# Antibody substitutions at a helical site on a Clostridium sigma factor

The site on this Clostridium RNA polymerase sigma factor posed a mixed chemical problem. Its helices and adjoining loops placed aromatic side chains among acidic ones, so an antibody Fv had to cover nonpolar surface while accommodating carboxylates, which are costly to remove from water. All structures and effects were computed, and none was measured experimentally.

Target sequence: MQSKFEQLYDTYYDCVYRYIFVSVKNKRNAEDIIATVFTKIFENEDKIIEVETSKNWVFHIAYNTILDFHRKNSKVIYIENFLDIRSENFGYEGIVSS

Starting Fv: VH: QVQLQQSDAELVKPGASVKISCKASGYNFFKSTVHWVKQKPEQGLEWIGYIAIALNKIKYNEKFKGKATLTADKSSSTAYMQLNSLTSEDSAVYFCKMSSYGYWGQGTTLTVSS VL: DIVMTQSQKFMSTSLGNRVSVTCKASQNVRKNLAWFQQKPGQSPKTLIYSATNRFSGVPDRFTGSGSGTDFTLTINNVQSEDLAEYFCQQGNNHPETFGGGTKLEIK

Residues are numbered sequentially along each chain. H: and L: mark the antibody's heavy and light chains, and residues without a prefix belong to the target. Each mutant was made from, and compared with, the best design so far.

## L:L33M

L:L33M made no appreciable difference to the calculation and was not kept. In CDR-L1, L:Leu33 had only grazed Met1, and the similarly hydrophobic methionine formed no persistent target contact.

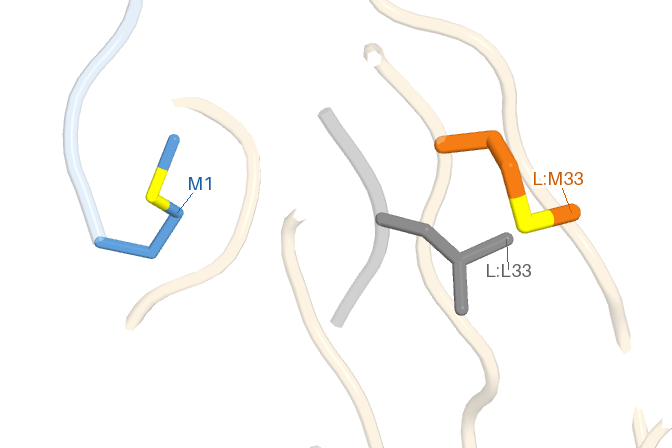
L:L33M near Met1, with the old side chain in gray, the new one in orange and target residues in blue. In every panel, a dashed line is a polar contact in that particular model; the discussion ignores those that don't recur across predictions.

## H:S99D

The calculation was indifferent to H:S99D, which was dropped. H:Ser99 in CDR-H3 had hydrogen-bonded to Glu6. Aspartate packed against Gln2 and Glu6 but brought two negative charges together, so added packing may have offset poorer electrostatics.

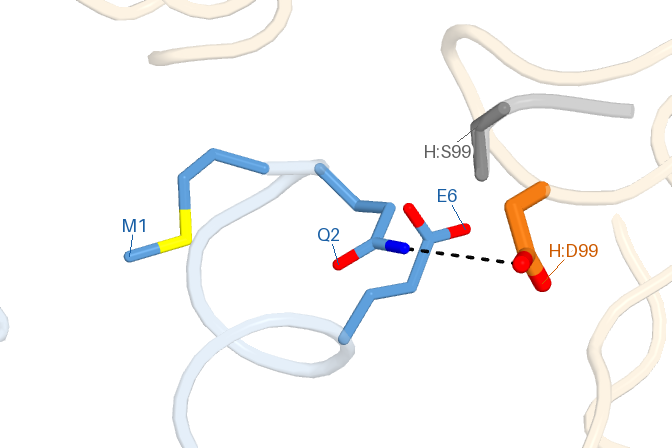
H:S99D with Met1, Gln2 and Glu6.

## L:R30M

L:R30M was also neutral, leaving the starting design in place. L:Arg30 in CDR-L1 had packed against Ile49 and formed a salt bridge with Glu50, whereas methionine simply lay against Glu50. The salt bridge appeared dispensable.

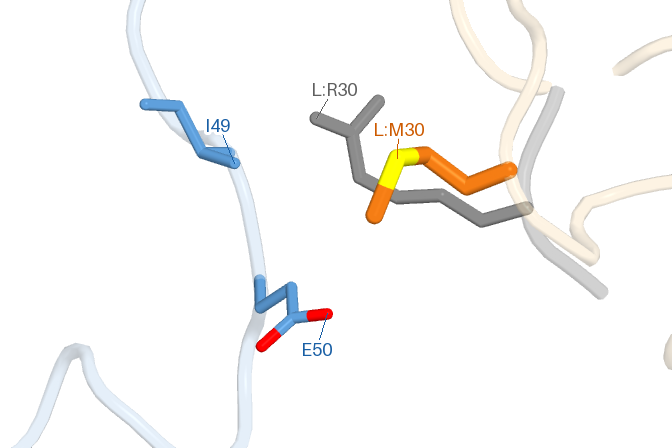
L:R30M with Ile49 and Glu50.

## H:Y50R/H:K59I

H:Y50R/H:K59I was strongly disfavored by the calculation and discarded. Both original CDR-H2 residues had packed against Phe42. H:Tyr50 had also hydrogen-bonded to Glu45, while H:Lys59 had formed a salt bridge with Glu45 and a hydrogen bond to the Phe42 backbone. The mutant could not be placed reliably on the target. Losing the ring or the amine could have been responsible, but the two were not separated.

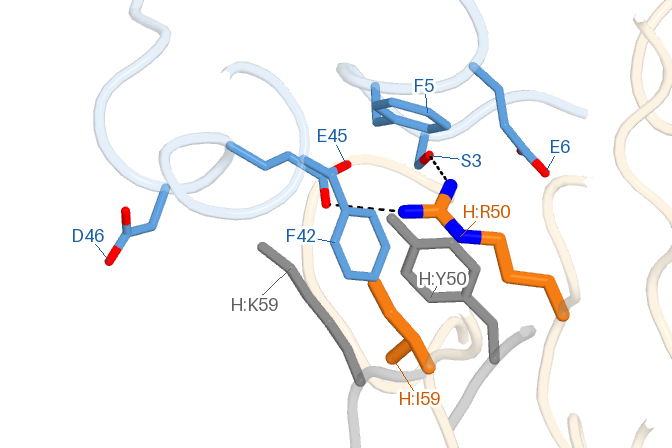
H:Y50R/H:K59I with Ser3, Phe5, Glu6, Phe42, Glu45 and Asp46.

## H:Y101N

The calculation favored H:Y101N, which became the best design so far. H:Tyr101 in CDR-H3 had made only marginal contact with Met1, and the smaller asparagine made no lasting contact at all. Direct interactions did not explain the gain.

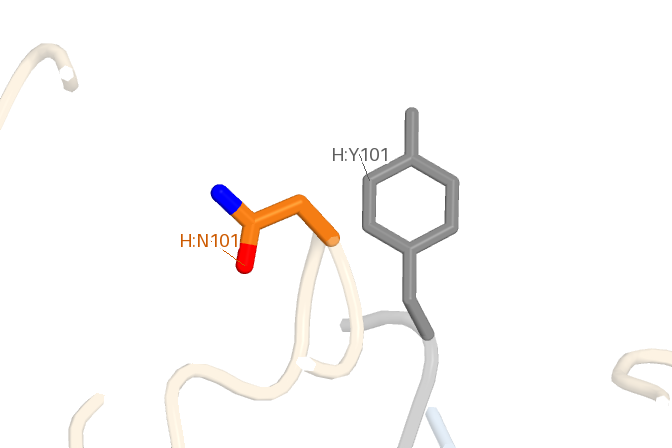
H:Y101N, with no target residue close enough to be drawn.

## L:Q90E

L:Q90E was disfavored and was not retained. L:Gln90 in CDR-L3 had scarcely reached Met1, and glutamate did not engage the target. Any cost of turning this amide into a charged group was probably indirect, perhaps acting through the loop's conformation.

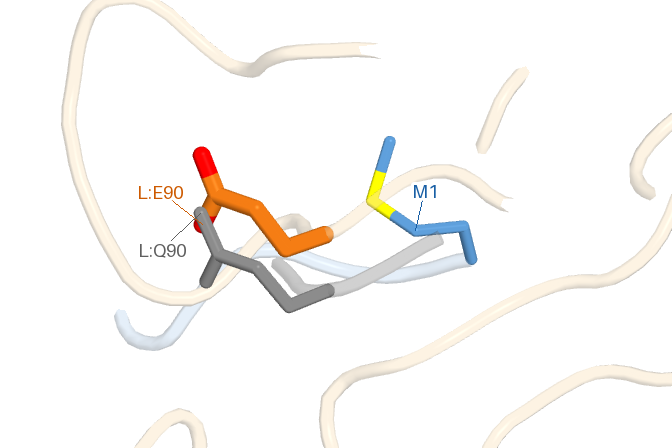
L:Q90E near Met1.

## L:G91A

The calculation also disfavored L:G91A, and glycine was kept. L:Gly91 in CDR-L3 had lightly touched the stretch from Met1 to Lys4. Alanine packed against Met1, yet the design fared worse, suggesting that this position needed glycine's small size or backbone freedom.

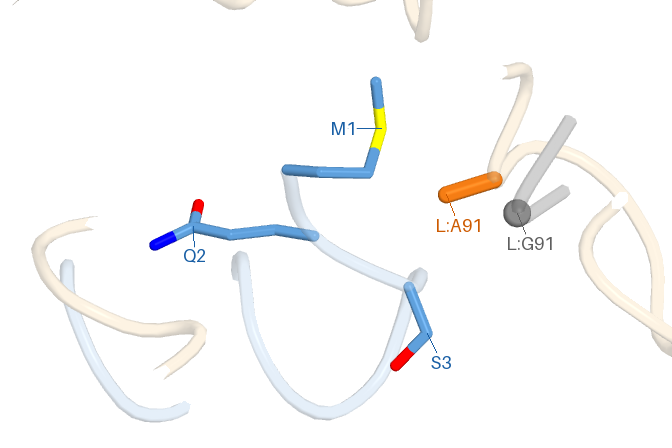
L:G91A with Met1, Gln2 and Ser3.

## H:L55D/L:G91T

H:L55D/L:G91T was heavily disfavored and set aside. H:Leu55 in CDR-H2 had packed against Phe5, Ala35 and Phe38, and L:Gly91 had bordered the target's N-terminus. No dependable binding geometry emerged for the mutant. A carboxylate would suit that hydrophobic patch poorly, but threonine also added bulk where alanine had been unfavorable, so either could have contributed.

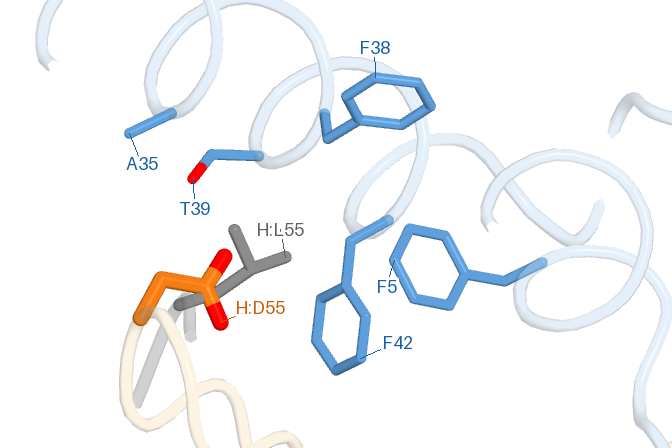
H:L55D laid onto the earlier design's pose, with Phe5, Ala35, Phe38, Thr39 and Phe42.

## L:N32Q/L:Q90E

L:N32Q/L:Q90E was disfavored by the calculation and not carried forward. L:Asn32 in CDR-L1 had made only faint contacts in the best design so far, whereas the longer glutamine packed against Met1 and hydrogen-bonded to Gln7. The heavy chain also gained contacts with Tyr9, Phe42 and Glu45. L:Glu90 again stayed clear of the target and, having been unfavorable alone, may have accounted for the loss.

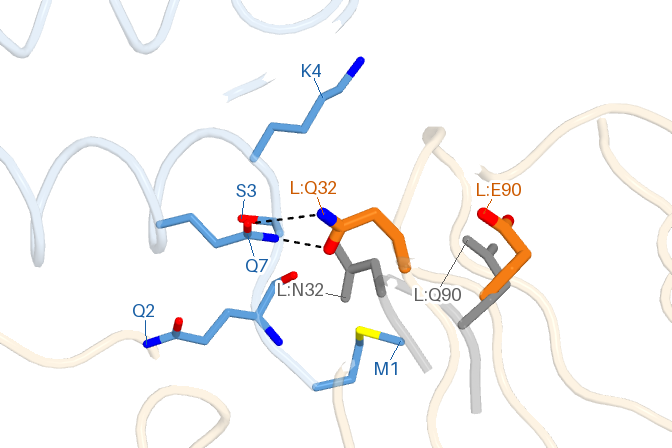
L:N32Q/L:Q90E with Met1, Gln2, Ser3, Lys4 and Gln7.

## H:H35F/H:Y50Q

The calculation disfavored H:H35F/H:Y50Q, so neither substitution was kept. H:His35 in CDR-H1 had packed against Glu6 and hydrogen-bonded to it. Phenylalanine, which lacks a side-chain donor, lost both interactions. Glutamine only brushed Phe42, where H:Tyr50 had packed. Elsewhere, a few contacts formed, but salt bridges to Asp14 and Glu50 disappeared. The loss could not be assigned to one substitution.

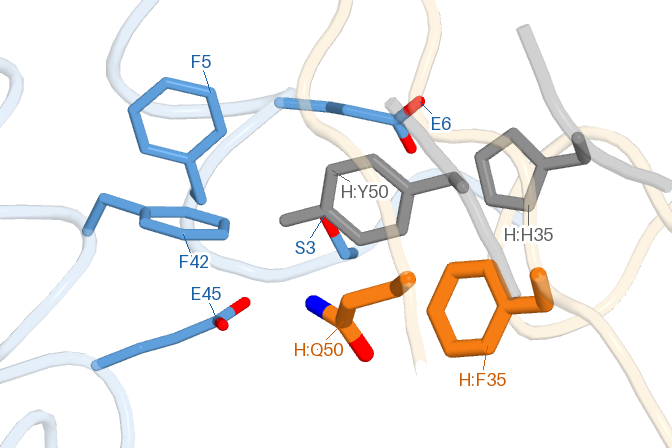
H:H35F/H:Y50Q with Ser3, Phe5, Glu6, Phe42 and Glu45.

## H:K31R

H:K31R was favored and joined H:Y101N in the best design so far. In CDR-H1, lysine and arginine both packed against Tyr13 and formed a salt bridge with Asp14. The partners were unchanged, although the flat guanidinium group may have fitted the neighboring ring and carboxylate better.

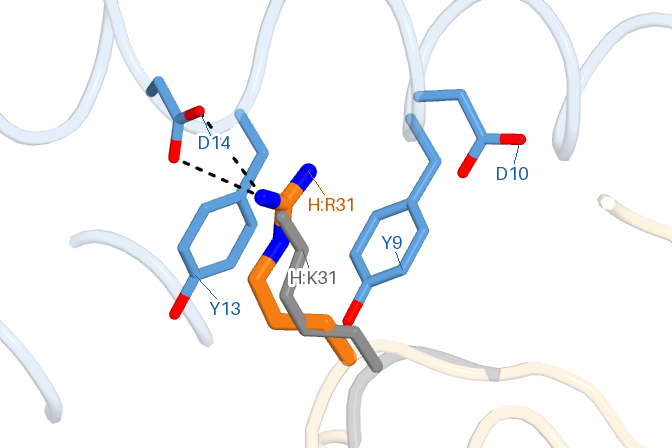
H:K31R with Tyr9, Asp10, Tyr13 and Asp14.

## H:A52V/L:H94Y

The calculation favored H:A52V/L:H94Y, and both substitutions were carried forward. H:Ala52 in CDR-H2 had only skimmed Phe5, whereas the branched valine packed against Phe5, Tyr9 and Phe42. In CDR-L3, tyrosine turned the weak contacts of L:His94 with Ser3 and Glu45 into packing and added a hydrogen bond to Glu45. Among other shifts, H:Lys57 gained a salt bridge with Glu43, and H:Lys59 lost its hydrogen bond to the Phe42 backbone. Fuller packing plausibly helped, although neither substitution was tested alone.

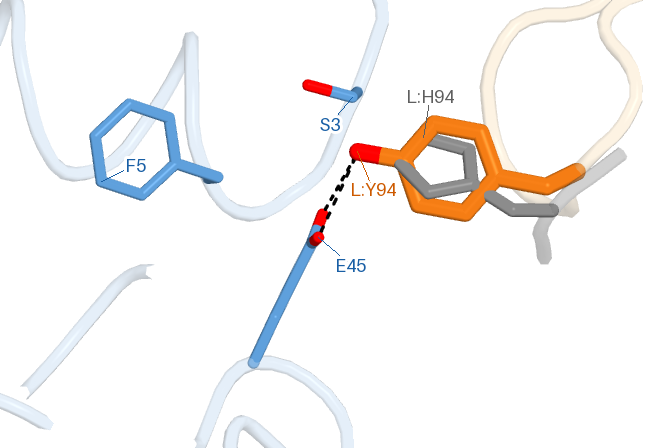
L:H94Y with Ser3, Phe5 and Glu45.

## L:G91D

L:G91D was disfavored and left out. L:Gly91 had lightly touched Gln2 and Ser3, and aspartate kept only the faint Ser3 contact. L:Asn32 lost a hydrogen bond to the Gln2 backbone, although H:Phe30 and H:Arg31 gained contacts. Every mutant with a side chain at this position had fared worse, consistent with a steric or conformational preference for glycine.

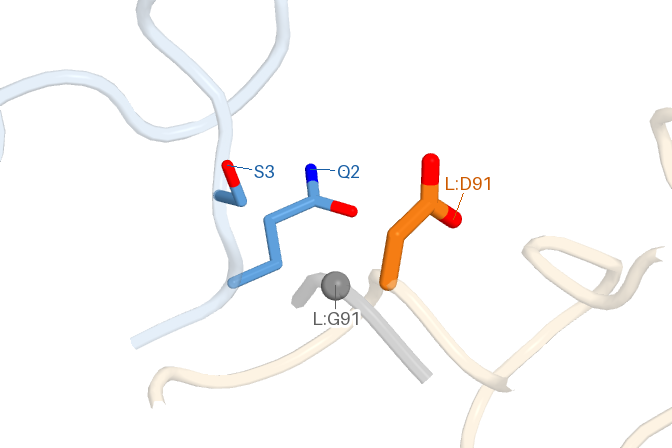
L:G91D with Gln2 and Ser3.

## L:Y94P

L:Y94P was neither favored nor disfavored, and tyrosine stayed. Proline gave up the packing against Ser3 and Glu45 and the hydrogen bond to Glu45, while L:Asn32 switched its hydrogen bond from Gln2 to Gln7. The tyrosine contacts therefore seemed nonessential, which pointed tentatively to H:Val52 as the source of the earlier gain.

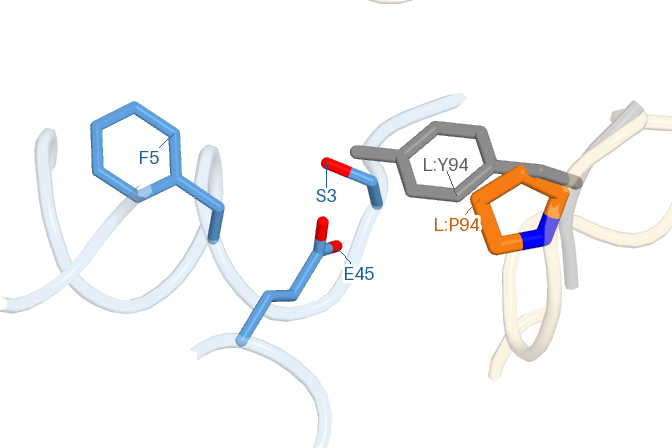
L:Y94P with Ser3, Phe5 and Glu45.

## H:A54L/L:E96H

H:A54L/L:E96H was favored by the calculation and adopted. H:Ala54 in CDR-H2 had hardly reached Tyr9 and Ala35, whereas the longer leucine packed against Tyr9 and Tyr13. In CDR-L3, L:Glu96 had placed a negative charge near Glu6, and histidine removed it and packed against Ser3. Better aromatic coverage and reduced repulsion were both plausible causes, and their contributions were not resolved.

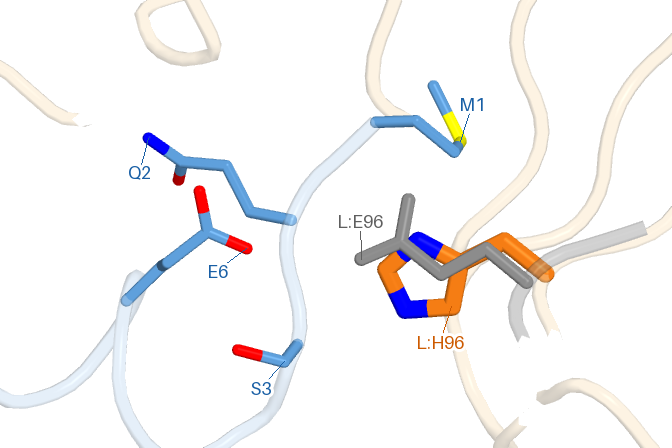
L:E96H with Met1, Gln2, Ser3 and Glu6.

## The overall best design

The best design combined H:K31R/H:A52V/H:A54L/H:Y101N/L:H94Y/L:E96H. The calculation strongly favored it over the starting Fv and modelled its interface with confidence.

Final Fv: VH: QVQLQQSDAELVKPGASVKISCKASGYNFFRSTVHWVKQKPEQGLEWIGYIVILLNKIKYNEKFKGKATLTADKSSSTAYMQLNSLTSEDSAVYFCKMSSNGYWGQGTTLTVSS VL: DIVMTQSQKFMSTSLGNRVSVTCKASQNVRKNLAWFQQKPGQSPKTLIYSATNRFSGVPDRFTGSGSGTDFTLTINNVQSEDLAEYFCQQGNNYPHTFGGGTKLEIK

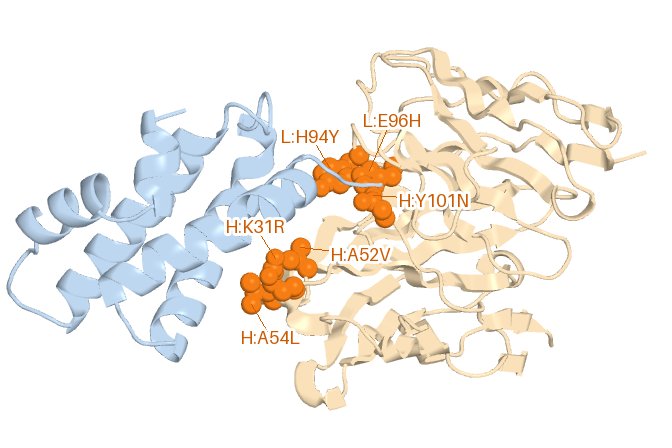
The final complex, with the target in pale blue, the binder in pale orange and side chains that differ from the start as orange spheres.

## What the predictions favored

The predictions favored a hydrophobic CDR-H2 surface, with H:Tyr50, H:Val52, H:Leu54 and H:Leu55 covering Phe5, Tyr9, Tyr13, Phe38 and Phe42. Hydrogen-bond donors at H:Thr33, H:His35 and H:Ser99 met Glu6, although the serine was replaceable. Long basic side chains paired with the surrounding acids: H:Arg31 with Asp14, H:Lys57 with Glu43 and H:Lys59 with Glu45. The light chain held the target's N-terminus, partly through L:His96, and tolerated substitution at L:Arg30, L:Leu33 and L:Tyr94. Asparagine was preferred to tyrosine at H:101 for reasons the contacts did not reveal.

The predictions argued against a side chain at L:Gly91 and glutamate at L:Gln90. Less directly, because the evidence came from paired substitutions, they also discouraged an acid at H:55 or L:96 and replacement of H:His35, H:Tyr50 or H:Lys59.